# Designing a minibinder against a Streptomyces ArsR family regulator

A tryptophan on a β-strand was the most distinctive residue of the site studied here, on an ArsR family transcriptional regulator from an unclassified Streptomyces. The binder was a helical protein of 90 residues. All structures and all effects on binding were computed, and none was measured in an experiment.

Target sequence: MALLIGTGRARIMRALEMPKTTTAVAQSLGLAKSTVSQHLVVLTSAGIVWRQRLGGRVFYQLDHSGFALLEQLGD

Starting binder: SSEPKKLAKEFAKNPRAFREFLLKAFRKFLEFRKKDPKKLKKLVKRVARILMAMPRLFRVFRKLARKRLKPEEAEEFLELVIEEIEKEMQ

The target's tryptophan, Trp50, shared the strands with Leu54, Arg57, Phe59 and Gln61. Loops contributed Glu17, Met18, Pro19 and Asp63, and a helix supplied Phe67 and Glu71. The binder met this surface mainly with helices 4 and 5. Every mutation below was in the binder, and each trial was built on and compared with the working design, the best one up to that point.

## Trial 1: R27K/M89Q

Arg27, in helix 2, had no lasting contact with the target, while Met89, in helix 5, rested on the target's Met18. R27K/M89Q was predicted to be beneficial for binding and became the working design.

Lys27 also stayed clear, and Gln89 only grazed the target's Met18 and Lys20. A polar side chain may have suited this rim position, but the contacts did not explain the gain, and neither mutation was tested alone.

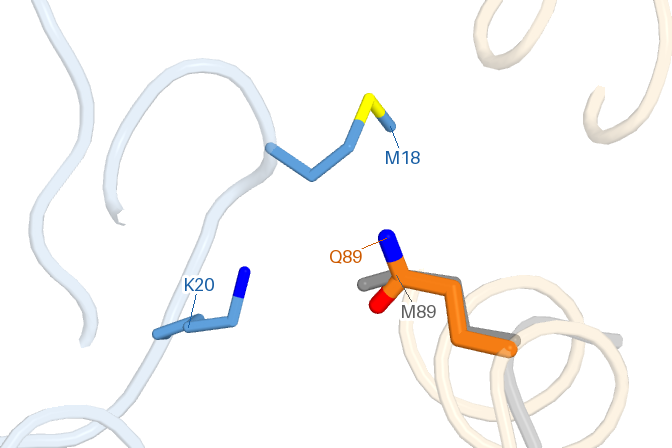
M89Q beside the target's Met18 and Lys20, with the old side chain gray, the new one orange and target residues blue. These views use one predicted model apiece and draw its polar contacts as dashes; the description keeps to bonds found in a majority of the models.

## Trial 2: F58S

Phe58, in helix 4, lay against the target's Pro19, Trp50 and Gln61. F58S presumably made the binder inferior to the working design in predicted binding, and it was dropped.

Ser58 formed a hydrogen bond to Gln61 but lost the ring's packing. The binder's Pro55 also lost its contacts with Glu17 and Gln61. A small hydroxyl group probably could not make up for the nonpolar surface that the ring had buried.

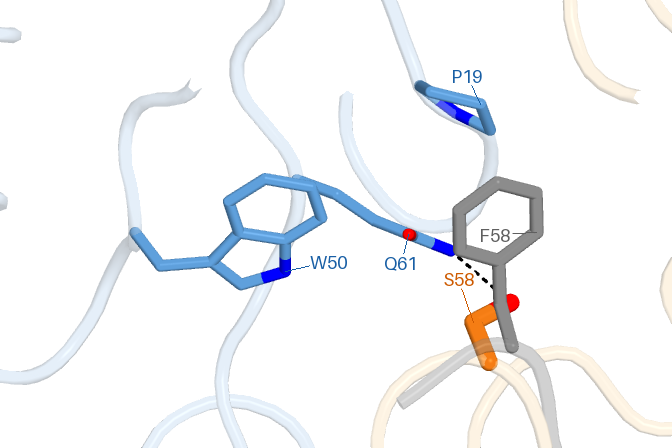
F58S with the target's Pro19, Trp50 and Gln61.

## Trial 3: L78Y/E79R

In helix 5, Leu78 packed against the target's Leu54, and Glu79 brushed Leu54 and Gly55. The L78Y/E79R form was predicted to grip the target about as tightly as the working design and was not kept.

Tyr78 reached Gln52 as well as Leu54, while Arg79 remained marginal. Elsewhere, the binder's Arg62 gained a salt bridge to Asp63, but Phe58 left Trp50. The gains and losses may have cancelled.

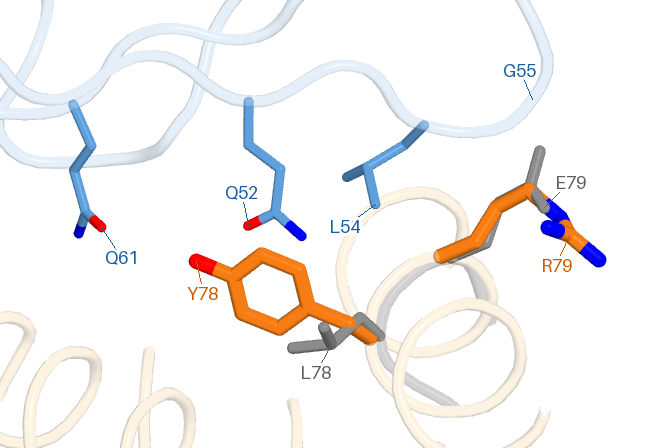
L78Y/E79R with the target's Gln52, Leu54, Gly55 and Gln61.

## Trial 4: P55Y/R59K/R66F

At the start of helix 4, Pro55 nestled against the target's Glu17, Met18 and Phe67, and its backbone hydrogen-bonded to Gln61. Further along, Arg59 formed a salt bridge with Asp63, and Arg66 a hydrogen bond with Gln52. P55Y/R59K/R66F worsened predicted binding greatly and was discarded.

The binder could no longer be placed reliably on the target. Crowding by tyrosine or the removal of polar contacts could have been responsible, but the trial did not separate them.

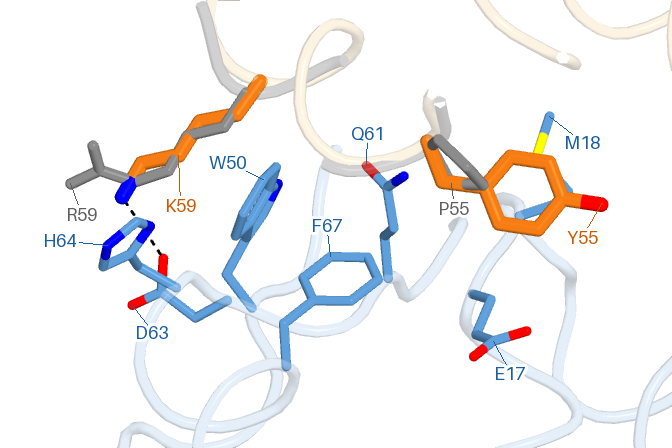
P55Y and R59K amid target residues including Met18, Gln61, Asp63 and Phe67.

## Trial 5: I82P

Ile82, within helix 5, sat on the target's Pro19 and Phe59. I82P, when placed in the working design, shifted predicted binding very unfavorably and was rejected.

No trustworthy bound arrangement emerged. Proline lacks the amide hydrogen needed for hydrogen bonding inside a helix, so it probably distorted helix 5 as well as removing a well-placed hydrophobic side chain.

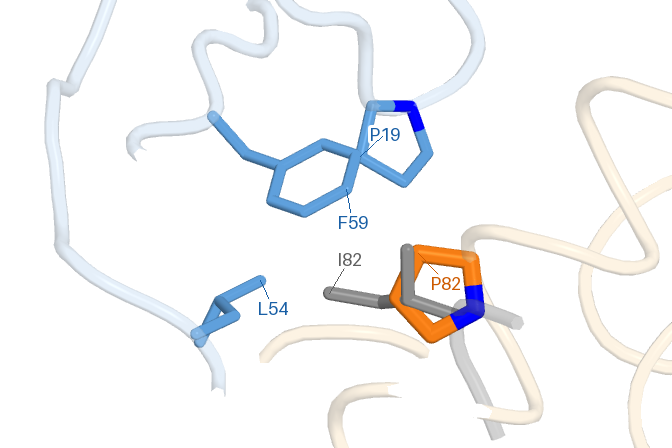
I82P with the target's Pro19, Leu54 and Phe59.

## Trial 6: P55Q

Here Pro55, with its contacts to the target's Glu17, Met18, Gln61 and Phe67, was changed alone. P55Q was predicted to be highly detrimental to binding and was not retained.

Again the position of the binder was uncertain, so replacing this one residue was enough to upset the modelled complex. Proline fits well at the start of a helix, and its compact ring probably suited the space between Met18 and Phe67 better than a longer side chain.

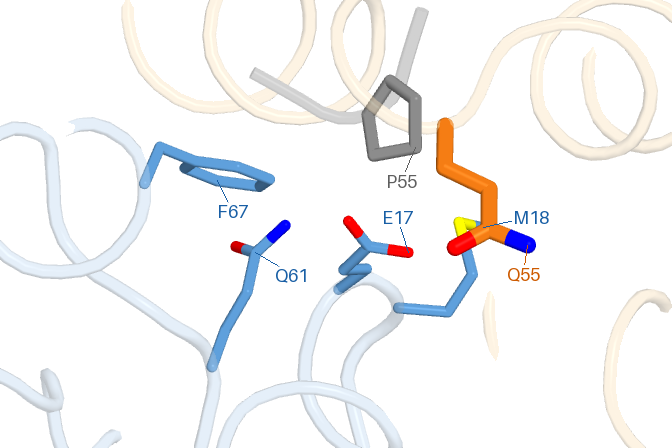
P55Q with the target's Glu17, Met18, Gln61 and Phe67.

## Trial 7: E79L

Glu79 made only glancing contact with the target's Leu54 and Gly55. In terms of predicted binding, E79L made the binder far superior, and it entered the working design.

Leu79 packed against both Leu54 and Phe59. The binder's Glu83 gained a salt bridge to Arg57, although the hydrogen bond from Pro55 to Gln61 disappeared. Leucine probably covered a hydrophobic patch that neither glutamate nor the arginine of trial 3 had engaged well. Burying a charge costs favorable interactions with water, whereas burying leucine is generally favorable.

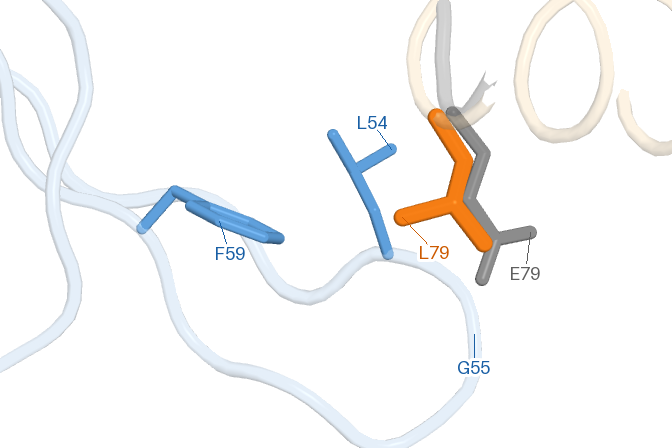
E79L with the target's Leu54, Gly55 and Phe59.

## Trial 8: V47I/E75D

Val47, in helix 3, lay outside the interface. Glu75, in helix 5, leaned on the target's Leu54 and hydrogen-bonded to the backbone of Gly55. The V47I/E75D form was expected to hold the target about as tightly as before and was set aside.

Ile47 made no steady contact. The shorter Asp75 kept Leu54 but lost the hydrogen bond, while the binder's Arg62 paired with Asp63. The bond to Gly55 therefore seemed dispensable.

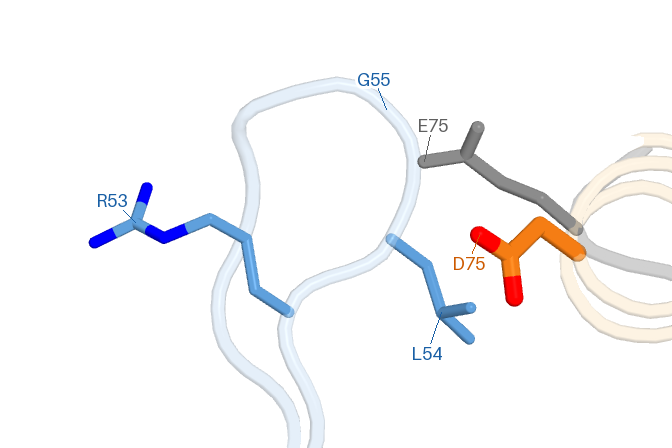
E75D with the target's Arg53, Leu54 and Gly55.

## Trial 9: P55W/R59N/R62F

In the working design, Pro55 touched the target's Met18 and Phe67, Arg59 paired with Asp63, and Arg62 lay on Trp50. P55W/R59N/R62F made computed binding much worse and was abandoned.

The new residues did find partners. Trp55 met Glu17, Met18, Pro19 and Gln61; Asn59 touched Trp50 and hydrogen-bonded to Asp63; and Phe62 packed on Trp50 and Gln52. However, the salt bridge was gone, and in helix 5, Leu79 lost Phe59, Ile82 lost Pro19 and Ile85 lost Met18. The bulky rings may have levered that helix away, though no single mutation could be blamed.

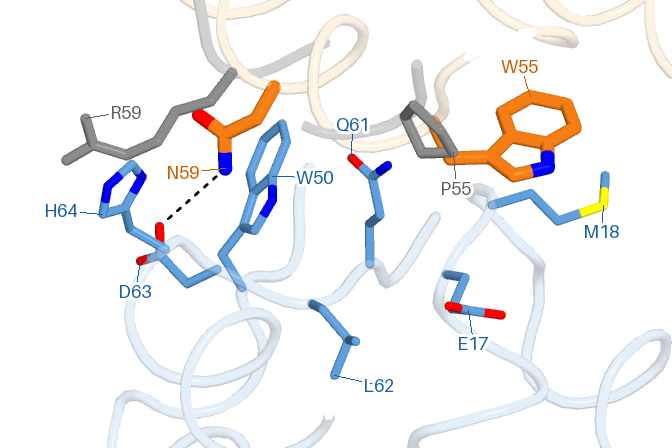
P55W and R59N amid target residues including Glu17, Met18, Trp50, Gln61 and Asp63.

## Trial 10: M52V

Met52, in helix 3, by now only skimmed the target's Met18. M52V shifted predicted binding unfavorably, so methionine stayed.

Val52 skimmed the same residue. The binder's Pro55 regained its hydrogen bond to Gln61, and Glu83 lost its salt bridge to Arg57. Valine, being β-branched, is less suited to helices and may have disturbed the binder's own packing, but the contacts offered no clear explanation.

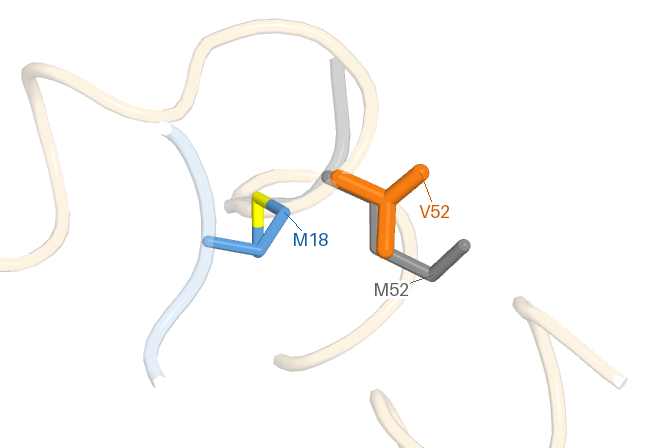
M52V with the target's Met18.

## Trial 11: F32L/E75D

Phe32, in helix 2, did not engage the target, while Glu75 contacted the target's Leu54 and Gly55. F32L/E75D was likely neutral for binding, according to the prediction, and was not adopted.

Leu32 remained out of contact, and Asp75 again kept only Leu54, consistent with some tolerance at both positions.

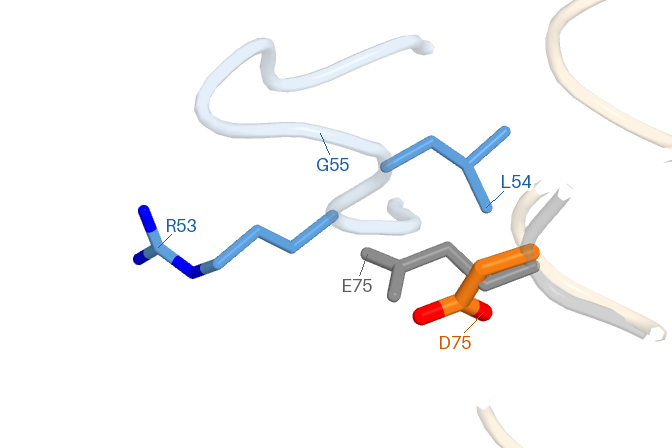
E75D near the target's Arg53, Leu54 and Gly55.

## Trial 12: K45R

Lys45, in helix 3, had no stable partner on the target. K45R left the binder on par with the working design in modelled binding, and lysine stayed.

Arg45 found no partner either, so exchanging one positive side chain for another presumably changed little.

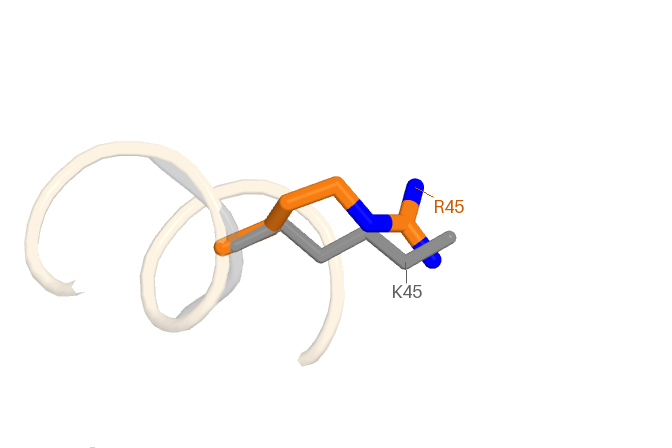
K45R, with no target residue near enough to be drawn.

## Trial 13: E75D

Glu75, which touched the target's Leu54 and bonded to the backbone of Gly55, was now mutated by itself. The E75D form was predicted to grip about as tightly and did not replace the working design.

As in trial 8, Asp75 retained Leu54 and the binder's Arg62 gained a salt bridge to Asp63. The hydrogen bond to Gly55 was apparently worth little, or its loss was offset.

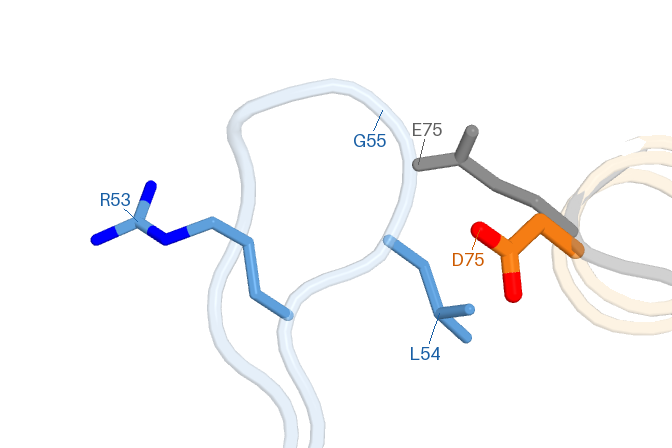
E75D beside the target's Arg53, Leu54 and Gly55.

## Trial 14: K41R

Lys41 was another helix 3 residue without a steady target contact. K41R tended to leave computed binding alone and was not carried forward.

Arg41 preserved the charge and stayed away from the target, which probably accounted for the result.

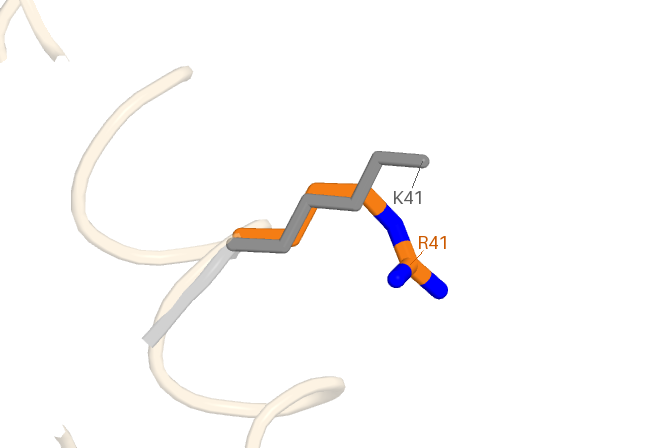
K41R, with no target residue within drawing distance.

## Trial 15: V60L

Val60 belonged to helix 4 but did not itself engage the target. V60L left predicted binding about where it was, and valine was retained.

Leu60 made no lasting contact either. Even in an interface helix, a conservative change seemed to matter little if the side chain missed the target.

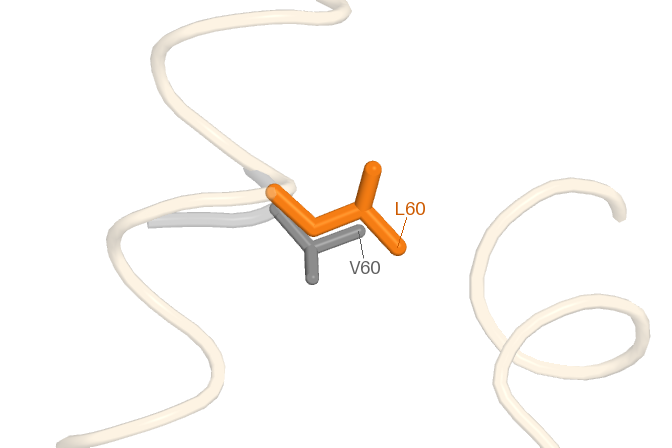
V60L, with no target residue close enough to be shown.

## Trial 16: N14D/E75N

Asn14 lay in a binder loop clear of the interface, and Glu75 contacted the target's Leu54 and Gly55. N14D/E75N was predicted to be detrimental to binding and was dropped.

Asp14 stayed clear, and Asn75 kept Leu54 without the hydrogen bond. Because aspartate had lost that bond harmlessly, the missing negative charge, near the target's Arg53, was a more plausible cause. An indirect effect of N14D could not be excluded.

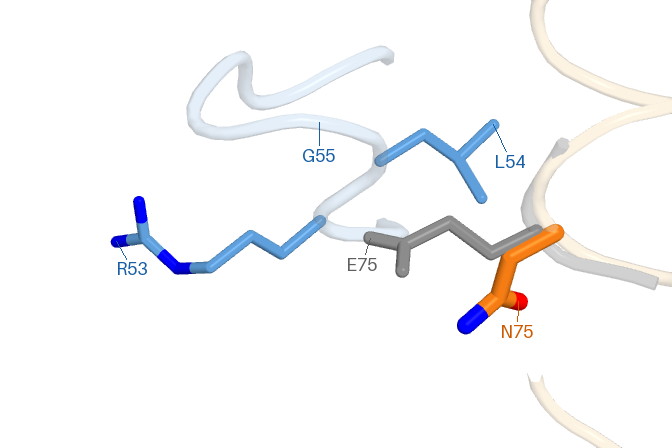
E75N with the target's Arg53, Leu54 and Gly55.

## Trial 17: L51S/E75D/L78I

Leu51, in helix 3, grazed the target's Met18. Glu75 and Leu78 both packed against Leu54, with Glu75 also bonding to Gly55. L51S/E75D/L78I made the binder superior in predicted binding and became the working design.

Ser51 still grazed Met18, and Asp75 and Ile78 both kept Leu54. In helix 4, Arg59 now packed on Asp63 and Phe67, and Pro55 recovered its hydrogen bond to Gln61. Meanwhile, Phe58 left Trp50 and Glu83 left Arg57. The binder may have settled slightly differently. E75D alone had been neutral, which pointed to L51S, L78I or the combination.

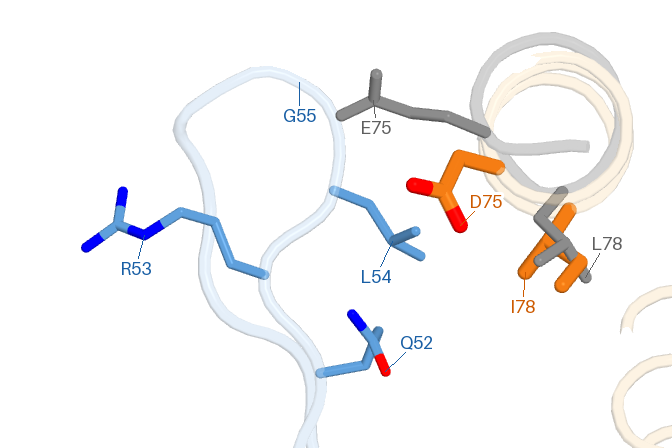
E75D and L78I with the target's Gln52, Arg53, Leu54 and Gly55.

## The best design

The design from trial 17 was the best overall, carrying R27K/L51S/E75D/L78I/E79L/M89Q. It was predicted to bind far better than the starting binder, with a confidently modelled interface.

Final binder: SSEPKKLAKEFAKNPRAFREFLLKAFKKFLEFRKKDPKKLKKLVKRVARISMAMPRLFRVFRKLARKRLKPEEADEFILLVIEEIEKEQQ

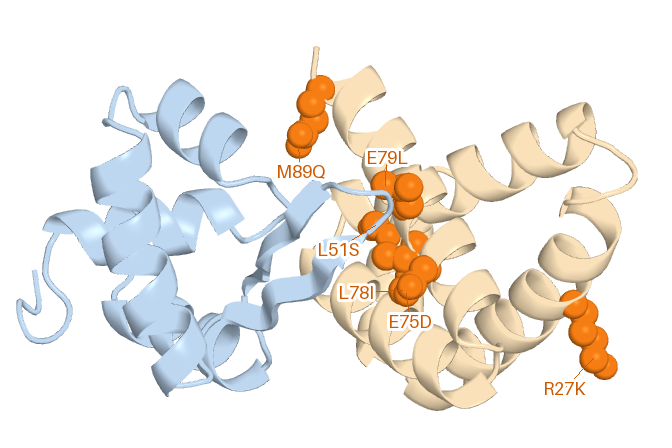
The final complex, with the target pale blue, the binder pale orange and the side chains that differ from the start as orange spheres.

## What this target wants from a binder

On helix 5, the predictions favored aliphatic side chains: Ile78 and Leu79 against the target's Leu54, Leu79 and Ile82 against Phe59, and Ile82 against Pro19. Leucine at 79 gave the clearest gain from a single mutation. Ile85 covered Met18, and either acidic residue served at 75.

On helix 4, they favored a compact proline at 55, against the target's Met18 and Phe67, and an aromatic ring at 58, against Pro19 and Gln61. The binder's Arg62 lay on Trp50, and salt bridges joined its Arg56, Arg59 and Glu86 to the target's Glu71, Asp63 and Arg57, respectively. None of these charged residues was tested alone.

The predictions argued against replacing Pro55 with larger residues, shrinking Phe58 to serine, leaving a charge at 79, putting valine at 52 or placing proline inside helix 5. Conservative changes away from the interface generally made little difference.